An exposed phenylalanine, set in a short loop between two strands, is the landmark of this site on an RNA-binding protein from Pleomorphomonas. The binder is an antibody Fv. Every structure and outcome here is a computer prediction, and none has been measured.

Target sequence: MCLVKLAFDEDAADQGPVTDIVNVEVDNDDITVTTLFGESLRFRNLCIRRVDLAGATVHLGRRAQS

Starting Fv: VH: QVQLQESGPGLVKPSETLSLTCTVSGGSISNSNYLWGWIRQPPGKGLEWIGSIWSTGSPAYNPSLKSRVTISVDTSKNQFSLKMNSMTAADTAVYYCARFNPGLDDPDADISGGYFDYWGQGTLVTVSS VL: QSALTQPPSVSGAPGQRVAISCTGSSANSRAYAVVHWYQQLPRTAPKLLIYGTKRADSGVPDRFSGSQSGTSASLVITGLQPEDEADYFCQSLDRSLKVLVFGTGTKVTVL

Predicted complex (target, then binder):
């Protein structure tokens, strides 16, 4: 099983590394992640910028202005 | 309401493997919002987390027990199970299954640690020759 | 291993206030996640009582409350009742060891 981690783009505050992610939930302007060990973290006003499948990394950043 | 019930043998011989099953009713084990855990309590003593598992089969184990514990899930039977190898007298305990809620229930909170919100009644497992 | 220390027992007369401490062994306040509390009546399973600072459900009397400061958490019972006589356990996640940890347990006696 591949362990997922978060990365934060430069326009988002670095929250420190988050690893061992088993669930990522998107709710409007918020991202909630849950780790294998039962820790849940909410990141406000961020969205998923890309998912790097080969690196098992979810990249979070601020919503792009359009 | 979600209910959990442990089943399995109450007596295990030293060096043998404990096998327990927890049957979940009143809710689906496939619900991705929760994990499913095993906790034990030696008679007259405190609680020890054994491990937890997601419905997708991703387990986390107490490092002190990891080498001899396997937790698995069977979503078709709405069950999860515990195997613990090489049982000794020190493993005599009441074994509980419980639902683990890792979520953020406080809308103002950005970090939480999870908690066990529903517990089975427990089953005593005695390790004796 | 027990990383959350509780007093072995506390007691009070009916109507009194009692408090149960739950203290992490690490000096690092970030070593543990939010603390939760369980009540265990004699010969029964533990039952979630407080998660963080909130009562688990409306069946939990409002005389139970939880608080946290630094590496320590507290369960407070105001207006102690005879039915509150039980064992109480705190629980958290040791974030460095990645292990869910229960406290050593506290027996509450109503005099």
């Amino acid at each position: 099983m591949c362990l997922v981690k978060l990365a934060f783009d430069e326009d988002a505050a670095d929250q420190g590394p988050v690893t061992d992610i088993v669930n990522v939930e998107v709710d409007n302007d918020d991202i909630t992640v849950t780790t294998l060990f039962g820790e849940s973290l909410r990141f406000r006003n961020l969205c998923i910028r890309r998912v790097d499948l080969a690196g098992a990394t979810v990249h979070l950043g601020r919503r792009a202005q359009s | 309401q979600v209910q959990l019930q442990e089943s399995g043998p109450g007596l295990v011989k030293p060096s043998e493997t404990l096998s327990l099953t927890c049957t979940v009713s009143g809710g689906s084990i496939s619900n991705s919002n929760y994990l499913w855990g095993w906790i034990r309590q030696p008679p007259g003593k405190g609680l020890e987390w054994i491990g937890s598992i997601w419905s997708t089969g991703s387990p986390a184990y107490n490092p002190s027990l990891k080498s001899r514990v396997t937790i698995s899930v069977d979503t078709s039977k709405n069950q999860f199970s515990l195997k613990m190898n090489s049982m000794t007298a020190a493993d005599t305990a009441v074994y509980y299954c419980a639902r683990f809620n890792p979520g953020l229930d406080d809308p103002d909170a950005d970090i939480s640690g999870g908690y066990f919100d529903y517990w089975g009644q427990g089953t005593l497992v005695t390790v004796s020759s | 291993q027990s990383a959350l220390t509780q007093p072995p027992s506390v007691s009070g007369a009916p109507g009194q206030r009692v408090a149960i401490s739950c203290t992490g062994s690490s000096a690092n306040s970030r070593a543990y996640a939010v603390v939760h509390w369980y009540q265990q009546l004699p010969r029964t399973a533990p039952k979630l009582l407080i998660y963080g600072t909130k009562r688990a459900d409306s069946g939990v009397p409002d005389r139970f409350s939880g608080s946290q400061s630094g590496t320590s958490a507290s369960l407070v019972i105001t207006g102690l009742q005879p039915e509150d006589e039980a064992d109480y356990f705190c629980q958290s996640l040791d974030r460095s060891l990645k292990v869910l940890v229960f406290g050593t347990g506290t027996k509450v006696t109503v005099l």

Numbering runs sequentially along each chain. Binder residues carry VH or VL, and residues without a prefix belong to the target.

At the start, CDR-H3 runs alongside the target strand from G38 to R42, pairing backbone to backbone, while VH D110 forms a salt bridge with R44. CDR-H2 covers V22, T34, L36 and the landmark F37. CDR-L3 reaches F37 too, along with the acidic D20 and E39.

## Step 1: VL K98V

VL K98V is predicted to weaken binding, so the starting design remains the parent. The lysine, in CDR-L3, forms a salt bridge with D20 and lies against F37. Valine is short and uncharged, so it cannot make that bridge, although its placement is too uncertain to show what it does instead.

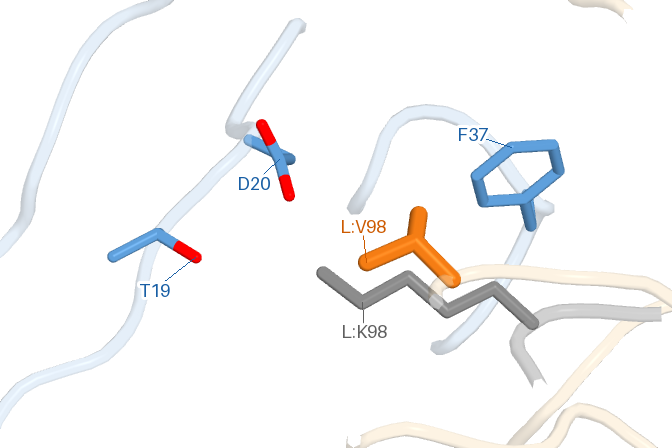
VL K98V beside T19, D20 and F37, with the old side chain gray, the new one orange and target residues blue. Here and below, any dashes link polar atoms that lie close in one sampled model; the text goes by what most predictions agree on, which may be fewer bonds.

## Step 2: VH P102H

With VH P102H the modelled interface improves, and this variant becomes the parent. Histidine keeps the CDR-H3 proline's packing against T34 and G38 and its backbone hydrogen bond to S40, then adds another hydrogen bond to S40.

Nearby, VH L35 meets G38, VH W54 bonds to the L36 backbone and VL L93 reaches F37, while VH G114 loses its backbone bond with G38. The gain could come from the polar ring, from this wider resettling, or from both.

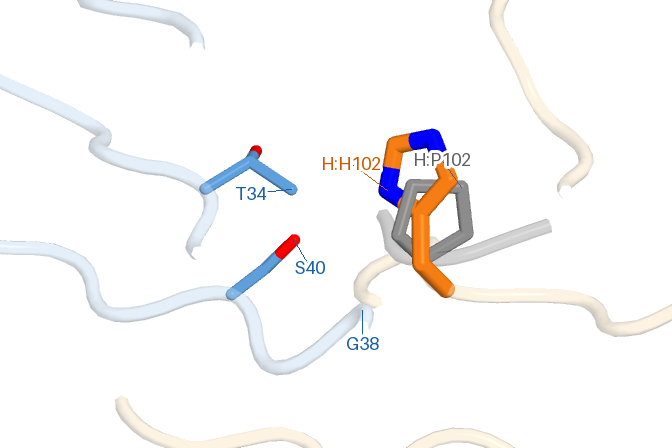
VH P102H with T34, G38 and S40.

## Step 3: VH L104E

The modelled interface deteriorates with VH L104E, and the change is dropped. In the parent, this CDR-H3 leucine rests on S40 and R42. Glutamate might seem a natural partner for the arginine, but it finds no lasting contact.

VH D105 bridges to R42 instead, and other contacts appear, while hydrogen bonds from VH H102 to S40 and from VH A109 to R42 disappear. The additions apparently fail to repay the losses.

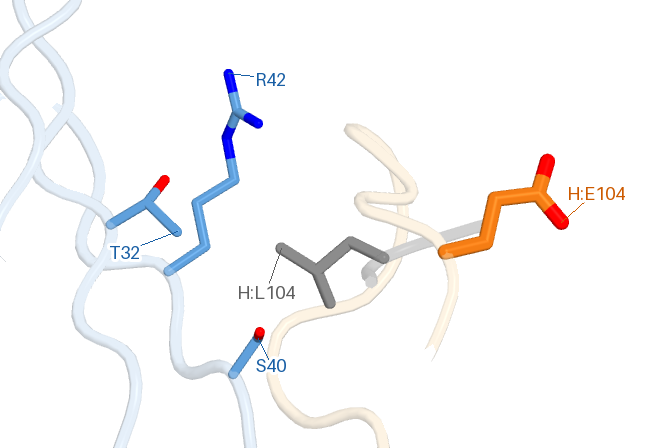
VH L104E with T32, S40 and R42.

## Step 4: VL K98V

Tried on the current parent, VL K98V is predicted to weaken binding greatly and is not kept. Again the lysine that engages D20 and F37 is removed, and again the valine cannot be placed reliably. The contacts do not explain why the penalty is larger this time.

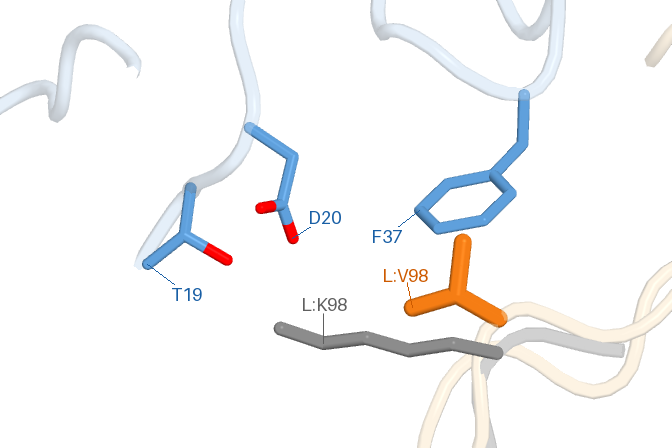
VL K98V laid onto the earlier design's pose, with T19, D20 and F37.

## Step 5: VH L104F + VL L93A

Together, VH L104F + VL L93A make the modelled interface deteriorate, so the parent stands. Phenylalanine keeps the leucine's contacts with S40 and R42 and spreads onto T32 and L41. In CDR-L3, however, alanine gives up the packing against F37 and E39, and VH H102 also loses its added bond to S40. Uncovering F37 is a plausible cost, but this step cannot divide the blame.

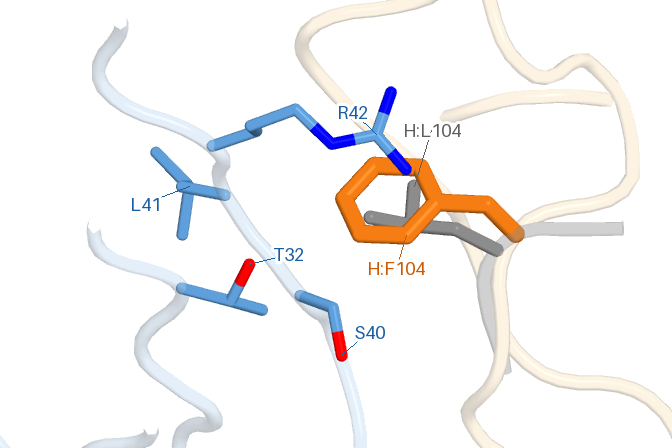
VH L104F with T32, S40, L41 and R42.

## Step 6: VH S112G

VH S112G is predicted to strengthen binding and is carried forward. This CDR-H3 position pairs with S40 through the backbone, which glycine does as serine did. Around it, VH I111 now packs against L41 and VH G114 regains its backbone bond with G38, though the added bond from VH H102 to S40 goes.

Removing the side chain may let the loop sit more comfortably along the strand. The result also suggests that the histidine's extra bond is dispensable.

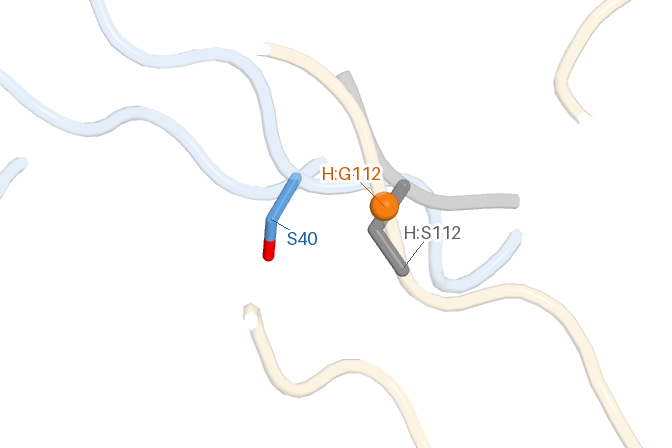
VH S112G with S40.

## Step 7: VH D106N

Weaker binding is predicted for VH D106N, which is discarded. By now this CDR-H3 aspartate only grazes R42, and asparagine holds no stable contact, although VH L104 gains T32. Such small shifts hardly explain the result. Perhaps the negative charge helps at a distance, since R42 and R44 make this end of the site positive.

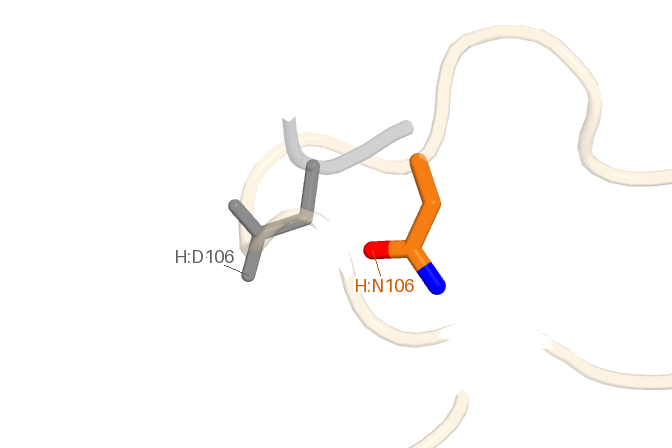
VH D106N, with no target residue near enough to be drawn.

## Step 8: VH G112T

When VH G112T is introduced, the modelled interface deteriorates, and glycine stays. The backbone bond with S40 survives, so the contacts offer no explanation. Glycine has now outperformed both serine and threonine, which suggests that this position benefits from backbone freedom or from having no side chain to accommodate.

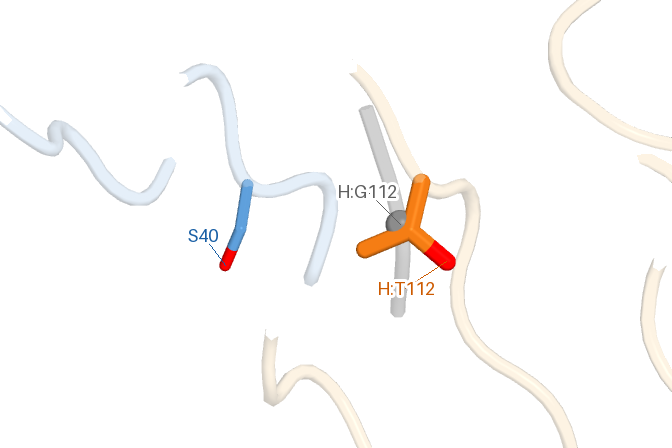
VH G112T with S40.

## Step 9: VL K98D

VL K98D is predicted to weaken binding sharply, and the parent keeps its lysine. The model gives no dependable position for the aspartate. Chemically, it would put a negative charge where the lysine paired with D20, and it lacks the long aliphatic stem that can lie against F37.

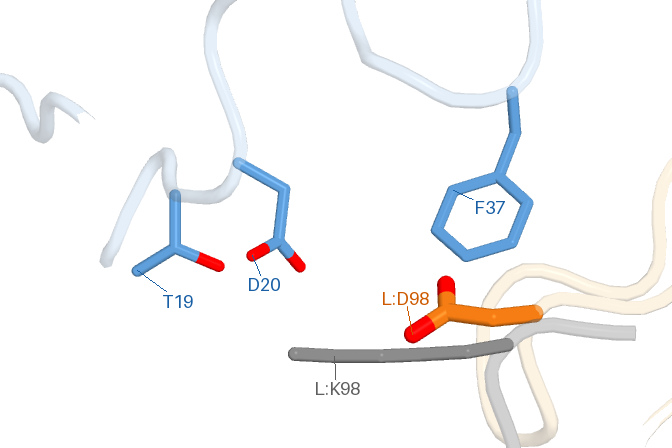
VL K98D with T19, D20 and F37.

## Step 10: VL R30K

VL R30K leaves the modelled interface essentially unchanged and is not adopted. The CDR-L1 arginine just brushes D14, and lysine makes no persistent contact. A backbone hydrogen bond from VH D108 to R44 is lost at no evident cost. This light-chain position seems peripheral.

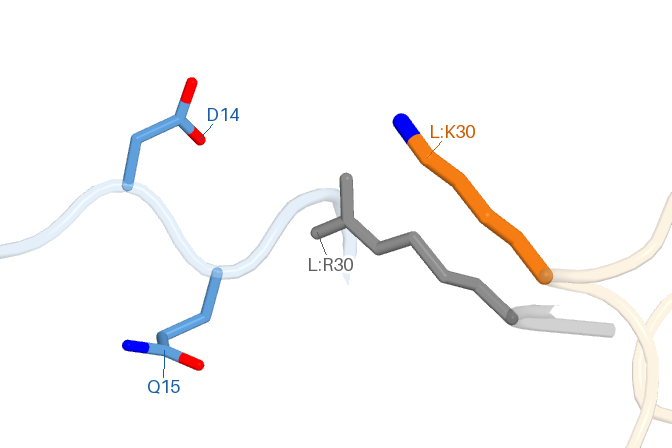
VL R30K with D14 and Q15.

## Step 11: VH L104F

On its own, VH L104F is predicted to weaken binding, so leucine is retained. The ring keeps S40 and R42 and adds L41, so lost contacts are not the explanation. With glutamate also faring worse, the position seems to suit a moderately sized aliphatic side chain. The setback in step 5 therefore cannot simply be assigned to VL L93A.

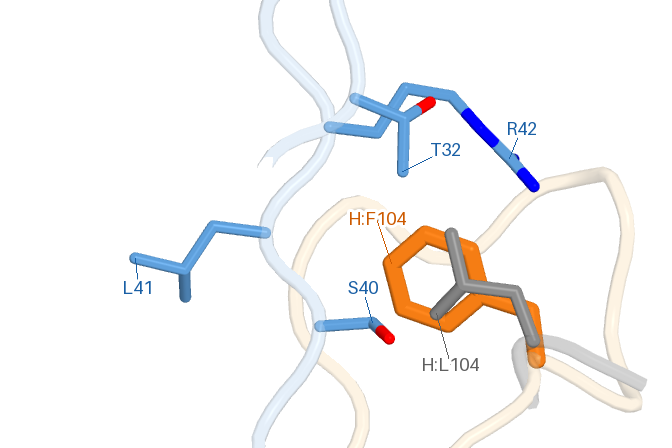
VH L104F with T32, S40, L41 and R42.

## Step 12: VL R95I

The modelled interface deteriorates markedly with VL R95I, and the parent is unchanged. This CDR-L3 arginine forms a salt bridge with E39, which isoleucine scarcely reaches. Elsewhere, VH D106 gains a backbone bond to R42 and VH L35 leaves G38. The likeliest cause is that E39 loses its charged partner.

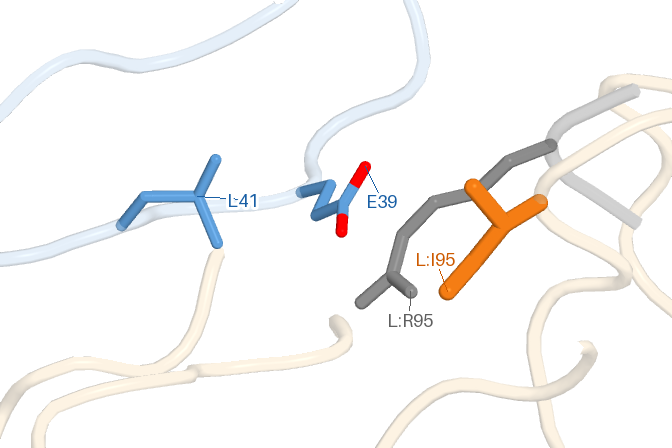
VL R95I with E39 and L41.

## Step 13: VL K98L

Much weaker binding is predicted for VL K98L, which is set aside. Leucine could in principle pack against F37, but it cannot pair with D20, and its modelled position is unreliable. Valine, aspartate and leucine all fall short here, pointing to the lysine's positive charge, perhaps together with its reach.

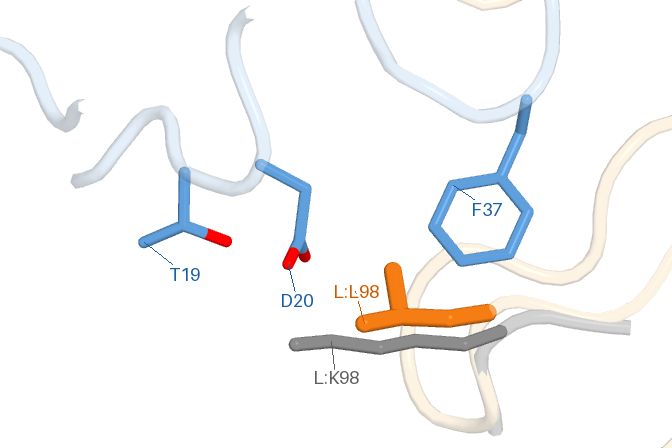
VL K98L laid onto the earlier design's pose, with T19, D20 and F37.

## Step 14: VL A33N

Predicted binding holds about level with VL A33N, and the parent stays. The CDR-L1 alanine sits at the fringe of E39, and asparagine establishes nothing firm. VL R95 adds packing against E39 while VH D108 loses its backbone bond to R44, shifts that appear either minor or offsetting.

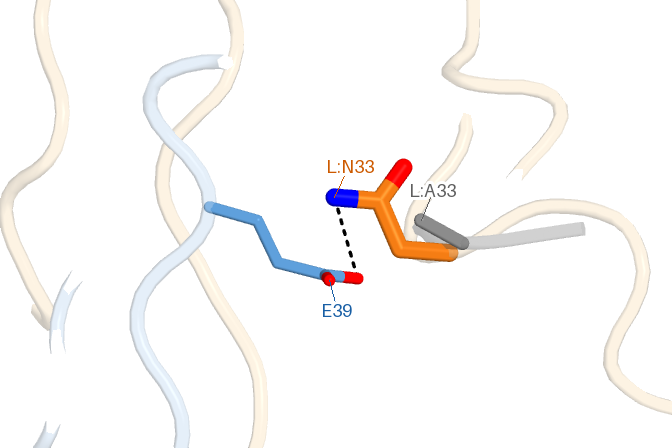
VL A33N with E39.

## Step 15: VH S58L + VH F100Q

With VH S58L + VH F100Q the modelled interface improves, and both changes are kept. In CDR-H2, serine only skimmed L36, whereas leucine settles onto a hydrophobic patch formed by M1, V22 and L36. In CDR-H3, glutamine trades the phenylalanine's packing against F37 and G38 for a hydrogen bond to the F37 backbone. VH L35 loses its contact with G38.

Covering nonpolar surface and satisfying a backbone polar group are both plausible gains, but neither change is tested alone.

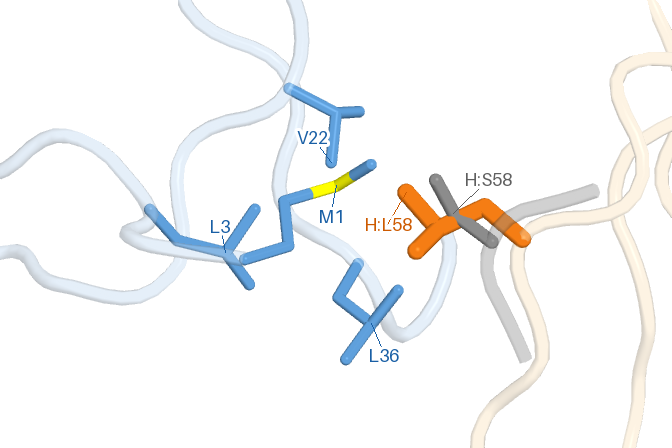
VH S58L with M1, L3, V22 and L36.

## What this target wants

The best design carries VH S58L + VH F100Q + VH P102H + VH S112G. It is predicted to bind far better than the start, with moderate confidence in the modelled interface.

Final Fv: VH: QVQLQESGPGLVKPSETLSLTCTVSGGSISNSNYLWGWIRQPPGKGLEWIGSIWSTGLPAYNPSLKSRVTISVDTSKNQFSLKMNSMTAADTAVYYCARQNHGLDDPDADIGGGYFDYWGQGTLVTVSS VL: QSALTQPPSVSGAPGQRVAISCTGSSANSRAYAVVHWYQQLPRTAPKLLIYGTKRADSGVPDRFSGSQSGTSASLVITGLQPEDEADYFCQSLDRSLKVLVFGTGTKVTVL

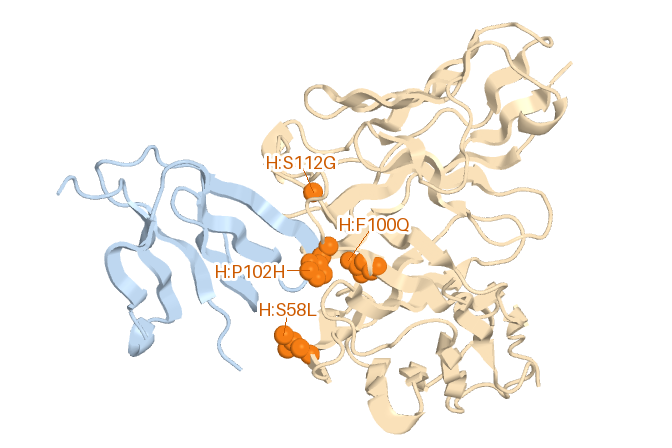
The final complex, with the target pale blue, the binder pale orange and side chains that differ from the start as orange spheres.

The predictions favor long, positive side chains facing the target's acids: VL K98 at D20 and VL R95 at E39. Replacing these brings the largest losses, so hydrophobic residues are best avoided at both, as is an acid at VL 98.

Along the strand from G38 to R42, they favor backbone pairing by CDR-H3, with glycine at VH 112, histidine over proline at VH 102, and leucine over glutamate or phenylalanine at VH 104. Near R42 and R44, acidic residues appear useful: VH D106 does better than asparagine, and VH D110 keeps its salt bridge, though it is never varied.

Around V22, L36 and F37, the favored design supplies nonpolar cover from VH W54, VH L58, VH A60 and VL L93, with VH Q100 bonding to the target backbone. The support for VH L58 and VH Q100 applies only to the pair. The CDR-L1 changes tried make little difference, and a bigger side chain that touches more of the target does not necessarily improve predicted binding.